Student: Which surface of the target does this binder cover?

Tutor: The target is an SH3b domain-containing protein from Ruminococcus albus. The starting nanobody lies across several strands and adjoining loops, where hydrophobic side chains mix with asparagines and an aspartate. All structures and effects on binding here are computed predictions, not measurements.

Student: The target sequence is: MANFKRRVLSAAVSLLMFGTAAGTAAGTACVVSQPITASAYTSWGGYNSPTYIKAKSGLNMRTGAGTNYKKITAIPYGTWVTTTRLSDNGWAYVTYKTKKKTYYGWIFLNNAQYAEVYLD

The starting nanobody is: QVQLVESGGGLVQAGGTLKLSCAASGSISSFFRLAWYRQAPGKQRELVASILSFGRTTYADSVKGRFTISKDNAENTLYLRMNSLKPEDTAVYYCKATLVTPDSRTDYWGQGTQVTVSS

The predicted pose of the binder on its target:
């Protein structure tokens, strides 16, 4: 299990960034249990999990865990793939084997709505 | 906007058992990851246990075998059952819920509940 420090930041976003909760939040800024939103991700491996594509229109596979990454291919509804990594923003790195080629890339799980990861 | 409220903390003797609850104002099935963290005086907040939307759990080494994380989607509640409590488990325990979109992650925190384990 990788202990990964998140140094990749979505810079330039100045207005919607809320700091971590701190004791100093009790001062002037009355920040009570504010959510913390981040666009960067970390990931970890160690999975070999069967994964079923549930999205009826299929599911895009991308070069990274985000819609700003290039599309590699689309995986049809009803396809079985293998999850080998997860990201902290809800994406899975999968191995998608076809008769012609094996693809590797990221798909968004939407928890289990688009793709369901099973325990191996 | 999601509110998380922890309960079930208190004073307990070493070797005792507590069950913490974290009630969510929204549907708990919507979160990608739910977790318990704790912070002892003078220490950094640390992960205790987490559960992913598809059921995979993770535990800190210091609590493995003694603590159990679980969730009840119907009651929108996350639980932490703590057995064989030790004085070093004394801390404020926080519930965390992570909501994801394709392009972002948002973490929600509860306000915490105190657990004190006396020797």
């Amino acid at each position: 299990m990788a202990n990964f420090k998140r140094r990749v930041l979505s810079a330039a976003v100045s207005l919607l960034m809320f700091g971590t909760a701190a004791g100093t939040a009790a001062g002037t800024a009355c920040v009570v249990s504010q959510p913390i939103t981040a666009s960067a991700y970390t990931s970890w491996g160690g999975y070999n999990s069967p994964t079923y594509i549930k999205a009826k229109s299929g599911l895009n596979m991308r070069t990274g865990a985000g819609t700003n990454y290039k599309k590699i291919t689309a995986i049809p509804y009803g396809t079985w793939v293998t999850t080998t990594r997860l990201s902290d923003n809800g994406w899975a790195y999968v191995t998608y084997k076809t008769k012609k080629k094996t693809y590797y890339g990221w798909i968004f799980l939407n928890n289990a709505q688009y793709a369901e990861v099973y325990l191996d | 906007q999601v509110q998380l409220v922890e309960s079930g903390g208190g004073l307990v003797q070493a070797g005792g058992t507590l069950k913490l609850s974290c009630a969510a104002s929204g549907s708990i099935s919507s979160f990608f990851r739910l977790a318990w963290y704790r912070q002892a005086p003078g220490k950094q907040r640390e992960l205790v246990a987490s559960i992913l939307s598809f059921g995979r759990t993770t535990y800190a080494d210091s609590v493995k075998g003694r603590f159990t994380i679980s969730k009840d989607n119907a009651e929108n509640t996350l639980y932490l059952r703590m057995n064989s409590l030790k004085p070093e488990d004394t801390a404020v325990y926080y519930c965390k819920a992570t909501l994801v979109t394709p392009d972002s992650r948002t973490d929600y925190w509860g306000q915490g509940t105190q657990v004190t384990v006396s020797s």

I number each chain sequentially, without an antibody scheme. What happens in the first trial, with binder swaps F54V in CDR2 and V100Y and Y108I in CDR3?

Tutor: Together they are predicted to be strongly deleterious. Originally, binder Phe54 rests on target Leu86 and Val117, binder Val100 meets target Asn89, Gly90 and Phe108, and binder Tyr108 has no consistent partner. The variant cannot be placed reliably, and no single swap can be blamed.

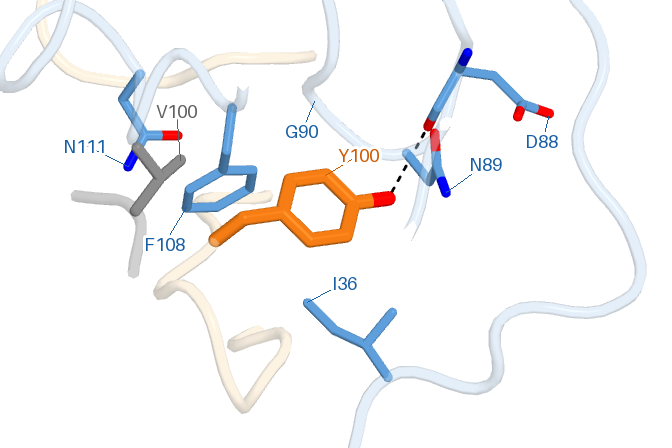
V100Y, with the old side chain gray, the new one orange and target residues, including Asn89, Gly90 and Phe108, blue. In every panel, a dashed line is a polar contact in that particular model; some don't hold up in repeat predictions, and the text doesn't count them.

Student: What about T101W in CDR3?

Tutor: It is predicted to be very harmful. The threonine only grazes target Asn89 and Phe108, and with tryptophan no convincing complex emerges. There may be too little room for the large ring.

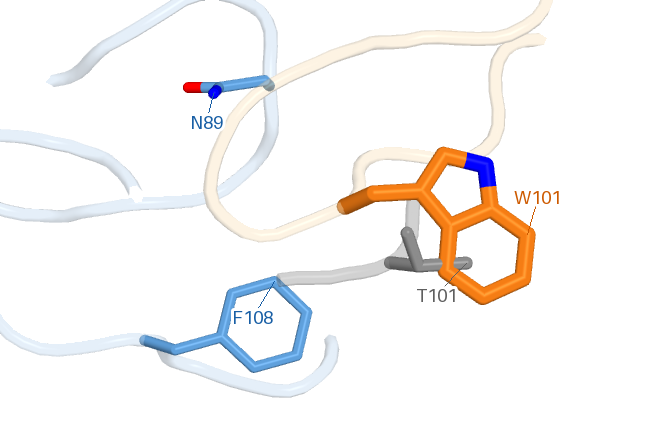
T101W near target Asn89 and Phe108, with the variant laid onto the earlier design's pose.

Student: And R56I in CDR2?

Tutor: This swap is predicted to be beneficial and gives the best design so far. Both side chains lie against target Tyr47 and Leu119, but isoleucine probably suits these hydrophobic neighbours better than charged arginine. The binder also shifts, bringing its Phe32 onto target Asn111 and its Phe54 onto target Leu109.

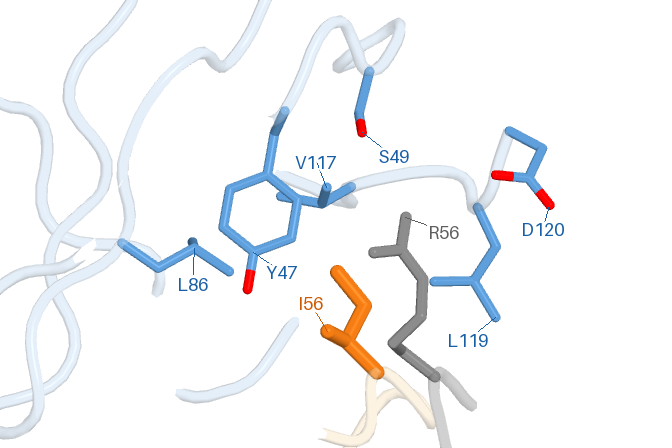
R56I beside target Tyr47, Leu86, Val117 and Leu119.

Student: How does I56E fare at that position?

Tutor: It is predicted to be severely deleterious, so isoleucine stays. Packing against target Tyr47 and Leu119 gives way to an uncertain placement, plausibly because burying a carboxylate there is costly.

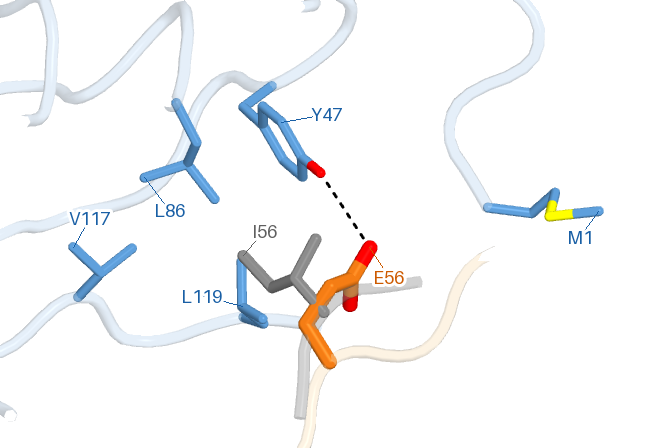
I56E with target Tyr47, Leu86, Val117 and Leu119.

Student: What of S30Q, G55Y and R105W, one in each CDR?

Tutor: The set is predicted to be very harmful, leaving no dependable pose. Beforehand, binder Ser30 hydrogen-bonds through its backbone to target Asn111, and binder Gly55 skims target Leu119. Binder Arg105 forms a salt bridge with target Asp88 and hydrogen bonds with the backbone of target Ala38 and Ala40. Tryptophan cannot supply that charge, which may contribute.

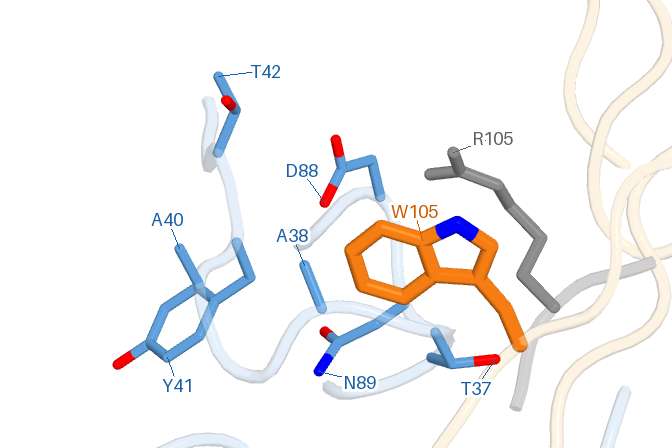
R105W among target Ala38, Ala40, Asp88 and Asn89.

Student: What does S104Y do in CDR3?

Tutor: It is predicted to be strongly deleterious. Serine brushes target Thr37 and Ala38, whereas tyrosine leans on target Pro35. The binder moves, and its Phe32, Phe54 and Val100 lose contact with target Asn111, Val117 and Gly90, respectively. Those losses seem to outweigh the gains.

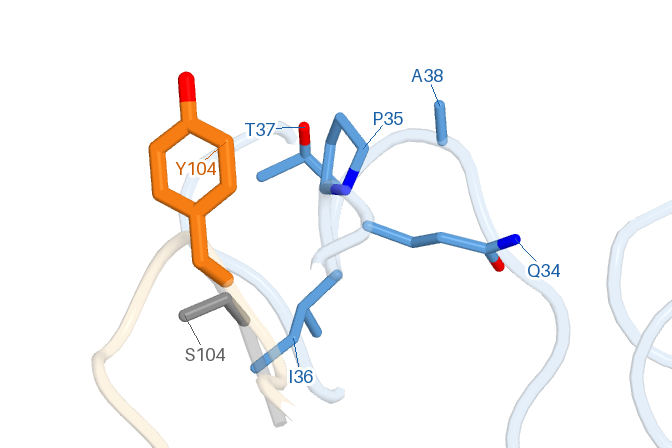
S104Y alongside target Pro35, Thr37 and Ala38.

Student: And the neighbouring pair, R105Y and T106Q?

Tutor: That trial is predicted to be highly harmful. Binder Arg105 pairs with target Asp88, and binder Thr106 hydrogen-bonds to target Thr37, but their replacements yield no trustworthy arrangement. The lost salt bridge is again a suspect, though it is not tested alone.

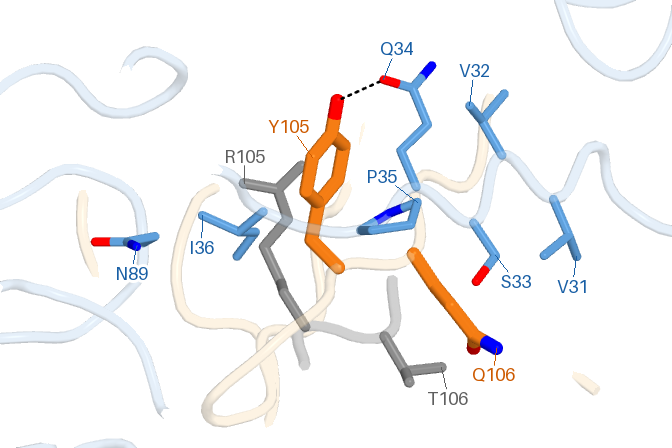
R105Y and T106Q with target Val31 through Ile36 and Asn89.

Student: What comes of F32W in CDR1 with T58R in CDR2?

Tutor: The pair is predicted to be helpful, and both swaps carry forward. Tryptophan keeps phenylalanine's contacts with target Asp88, Gly90 and Asn111, adds target Leu109, and hydrogen-bonds to the backbone of target Ser87, which phenylalanine's ring cannot do. In the adjusted pose, binder Arg58 rests on target Trp44, which threonine hardly reaches. This trial alone cannot divide the credit.

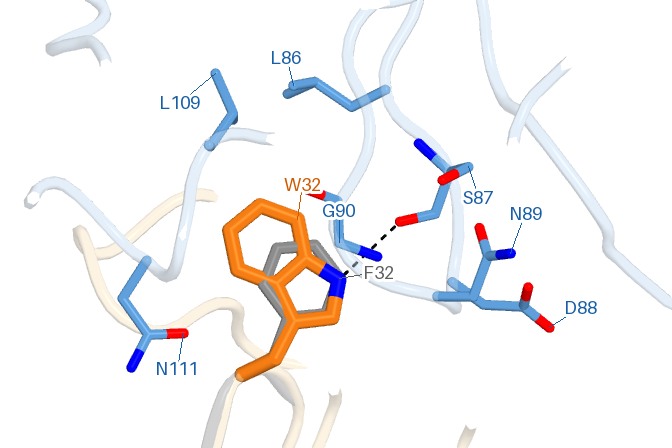
F32W near target Ser87, Gly90, Leu109 and Asn111, with the old binder laid onto the new pose.

Student: How about S53G and F54R in CDR2?

Tutor: They are predicted to be deleterious. Glycine retains little of serine's contact with target Asn111. Arginine makes a salt bridge with target Glu116 but gives up phenylalanine's packing on target Leu86, Val117 and Leu119. The new charge pair apparently cannot repay the combined losses.

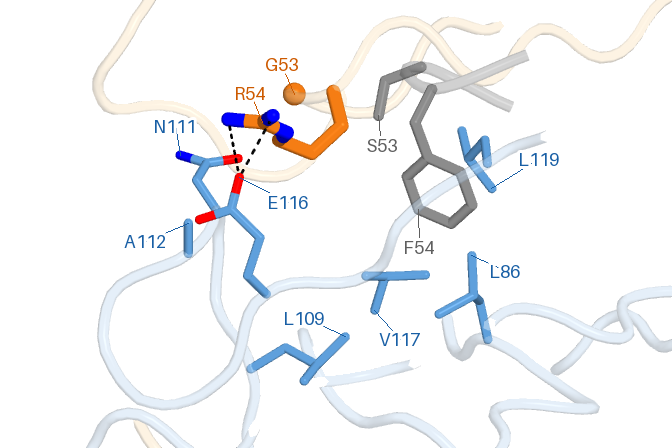
F54R and S53G with target Leu86, Asn111, Glu116, Val117 and Leu119.

Student: What happens with L52F and I56V in CDR2, plus V100I in CDR3?

Tutor: The combination is predicted to be very harmful. All three positions keep their partners, and binder Phe52 adds target Trp44. Binder Ser53 and Pro102 lose their packing on target Asn111 and Phe108, respectively, but other contacts appear, so the contacts do not readily explain so large a drop.

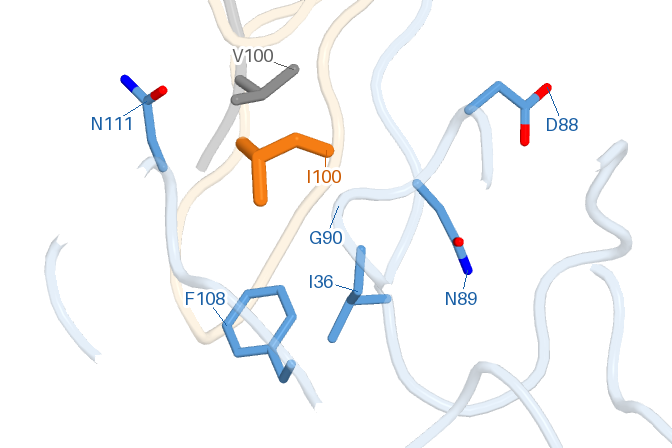
V100I beside target Asn89, Gly90 and Phe108.

Student: And I56F and R58D in CDR2, with P102I in CDR3?

Tutor: These are predicted to be beneficial, and all three enter the best design so far. As the pose shifts, binder Phe56 keeps target Tyr47 and Leu119 and adds target Ser49, Leu86, Val117 and Tyr118. Binder Ile102 touches target Thr67 and Trp91 as well as proline's partner, Phe108. Binder Asp58 has no stable contact, while binder Leu52 moves from target Leu86 to Trp44. Broader hydrophobic packing is a plausible reason for the joint gain.

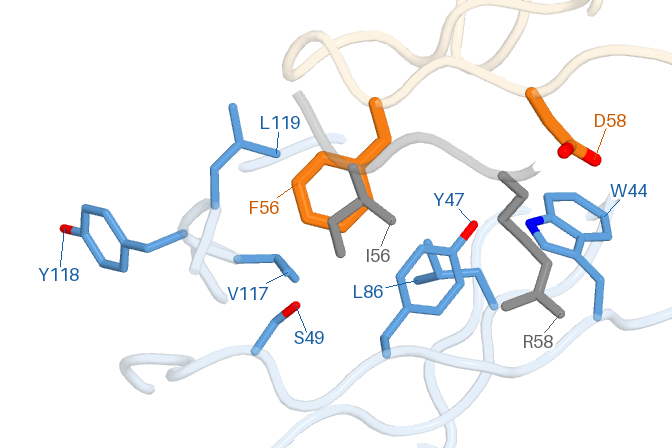
I56F and R58D with target Trp44, Tyr47, Leu86, Val117, Tyr118 and Leu119.

Student: What if W32F alone restores the original CDR1?

Tutor: The reversal is predicted to be strongly deleterious. Phenylalanine sits on target Asp88 and Gly90, without tryptophan's hydrogen bond to target Ser87 or its reach to target Leu109 and Asn111. This isolates position 32 and suggests that the indole's size and NH group are useful here.

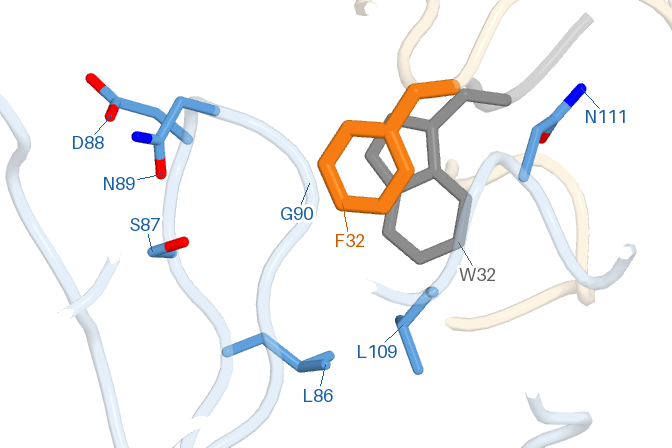
W32F among target Ser87, Asp88, Gly90, Leu109 and Asn111.

Student: What does I102L do?

Tutor: It is predicted to be harmful. Both isomers touch target Thr67, Trp91 and Phe108, so the local contacts do not explain it. Binder Trp32 and Ser53 lose their packing on target Asn111, hinting that different branching may alter the fit farther away.

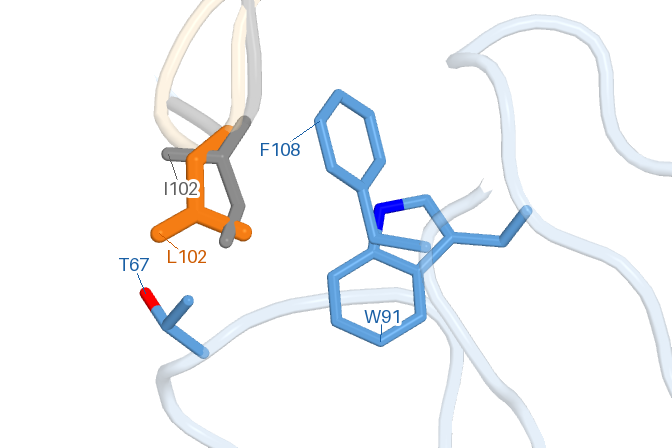
I102L against target Thr67, Trp91 and Phe108.

Student: And D58R?

Tutor: That swap is predicted to be roughly neutral, and aspartate stays. Arginine regains target Trp44 in a shifted pose, with no evident advantage. The earlier three-swap gain therefore probably owes little to R58D.

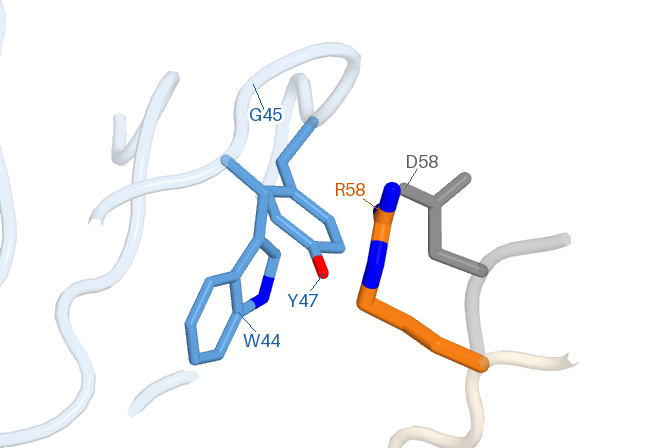
D58R near target Trp44, Gly45 and Tyr47.

Student: How does a trial of W32F, R33L and I102P turn out?

Tutor: It is predicted to be deleterious. Binder position 32 loses target Ser87 and Leu109, and its CDR1 neighbour Leu33 lacks arginine's faint touch on target Trp44. Proline keeps target Thr67 and Phe108, trading packing on target Trp91 for a backbone hydrogen bond. The missing tryptophan likely contributes to the decline.

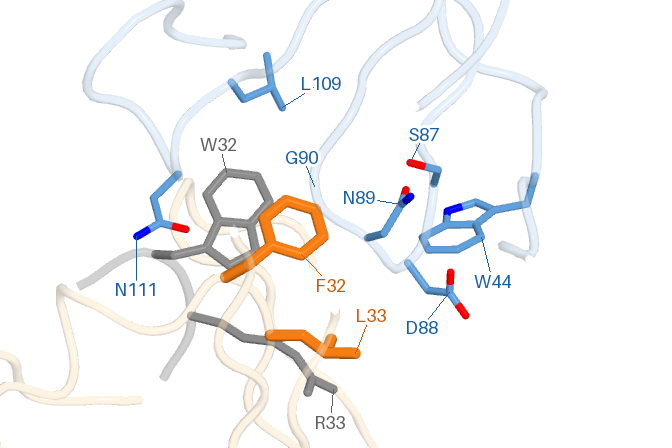
W32F and R33L with target Trp44, Ser87, Gly90 and Asn111.

Student: What about just W32F and I102P?

Tutor: This pair is also predicted to be harmful. The bond to target Ser87 disappears, proline again bonds to target Trp91, and binder Phe56 slips off target Val117 and Tyr118. The drop is smaller than with W32F alone, so it does not show that proline itself is a liability.

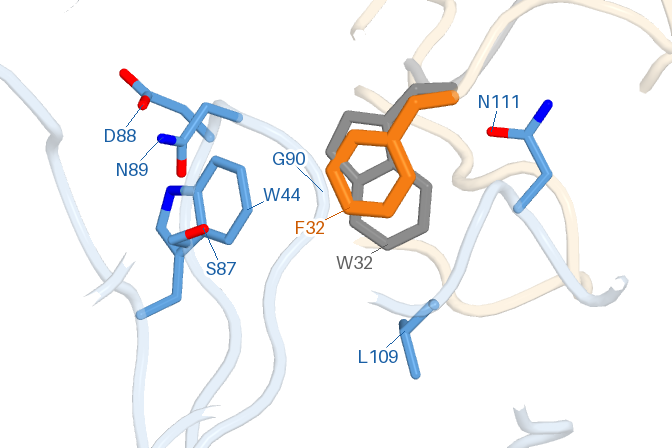
W32F beside target Ser87, Asp88, Gly90 and Leu109.

Student: And W32F with R33L?

Tutor: The two are predicted to be deleterious. Binder Phe32 reaches only target Asp88 and Gly90, binder Leu33 finds no lasting partner, and binder Phe56 again leaves target Val117 and Tyr118. R33L seems to soften the cost of W32F, though the contacts do not show why.

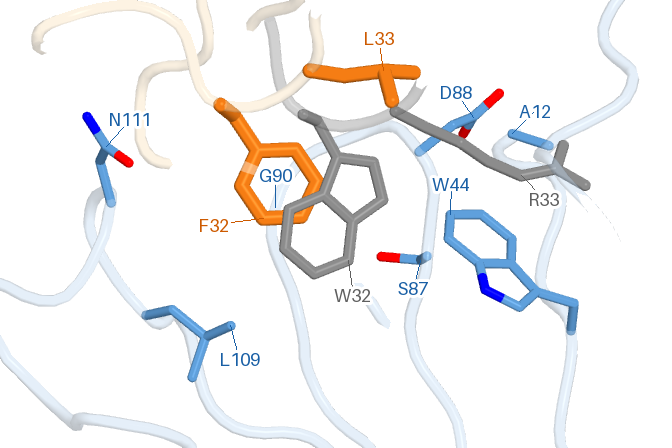
W32F and R33L near target Trp44, Asp88, Gly90 and Leu109.

Student: Which design is best overall?

Tutor: The one carrying F32W, R56F, T58D and P102I relative to the start. Its interface is confidently modelled and predicted to be far better than the original. Its sequence is: QVQLVESGGGLVQAGGTLKLSCAASGSISSFWRLAWYRQAPGKQRELVASILSFGFTDYADSVKGRFTISKDNAENTLYLRMNSLKPEDTAVYYCKATLVTIDSRTDYWGQGTQVTVSS

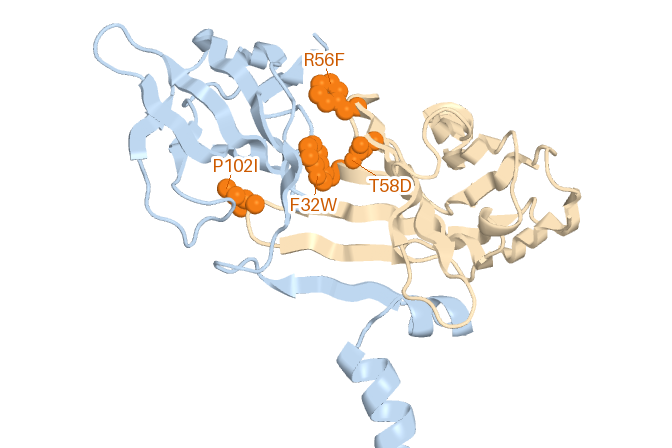
The whole final complex, with the target pale blue, the binder pale orange and side chains that differ from the start as orange spheres.

Student: So what does this target want from a binder?

Tutor: The predictions most clearly favor tryptophan at binder position 32, bonding to the backbone of target Ser87 and covering target Gly90, Leu109 and Asn111. They favor hydrophobic side chains at binder positions 54 and 56, over target Tyr47, Leu86, Val117 and Leu119. The best design has phenylalanine at both, though that evidence comes from combined swaps.

In CDR3, they prefer isoleucine to leucine at position 102, against target Trp91 and Phe108. Less directly, they support keeping binder Val100 by target Asn89 and binder Arg105 paired with target Asp88. That loop also makes backbone hydrogen bonds along target Val32, Gln34 and Ile36. Binder position 58 accepts either aspartate or arginine.

On the binder, the predictions argue against glutamate at 56, tryptophan at 101 and tyrosine at 104. More broadly, they favor extending the existing packing over trading it for a new contact elsewhere.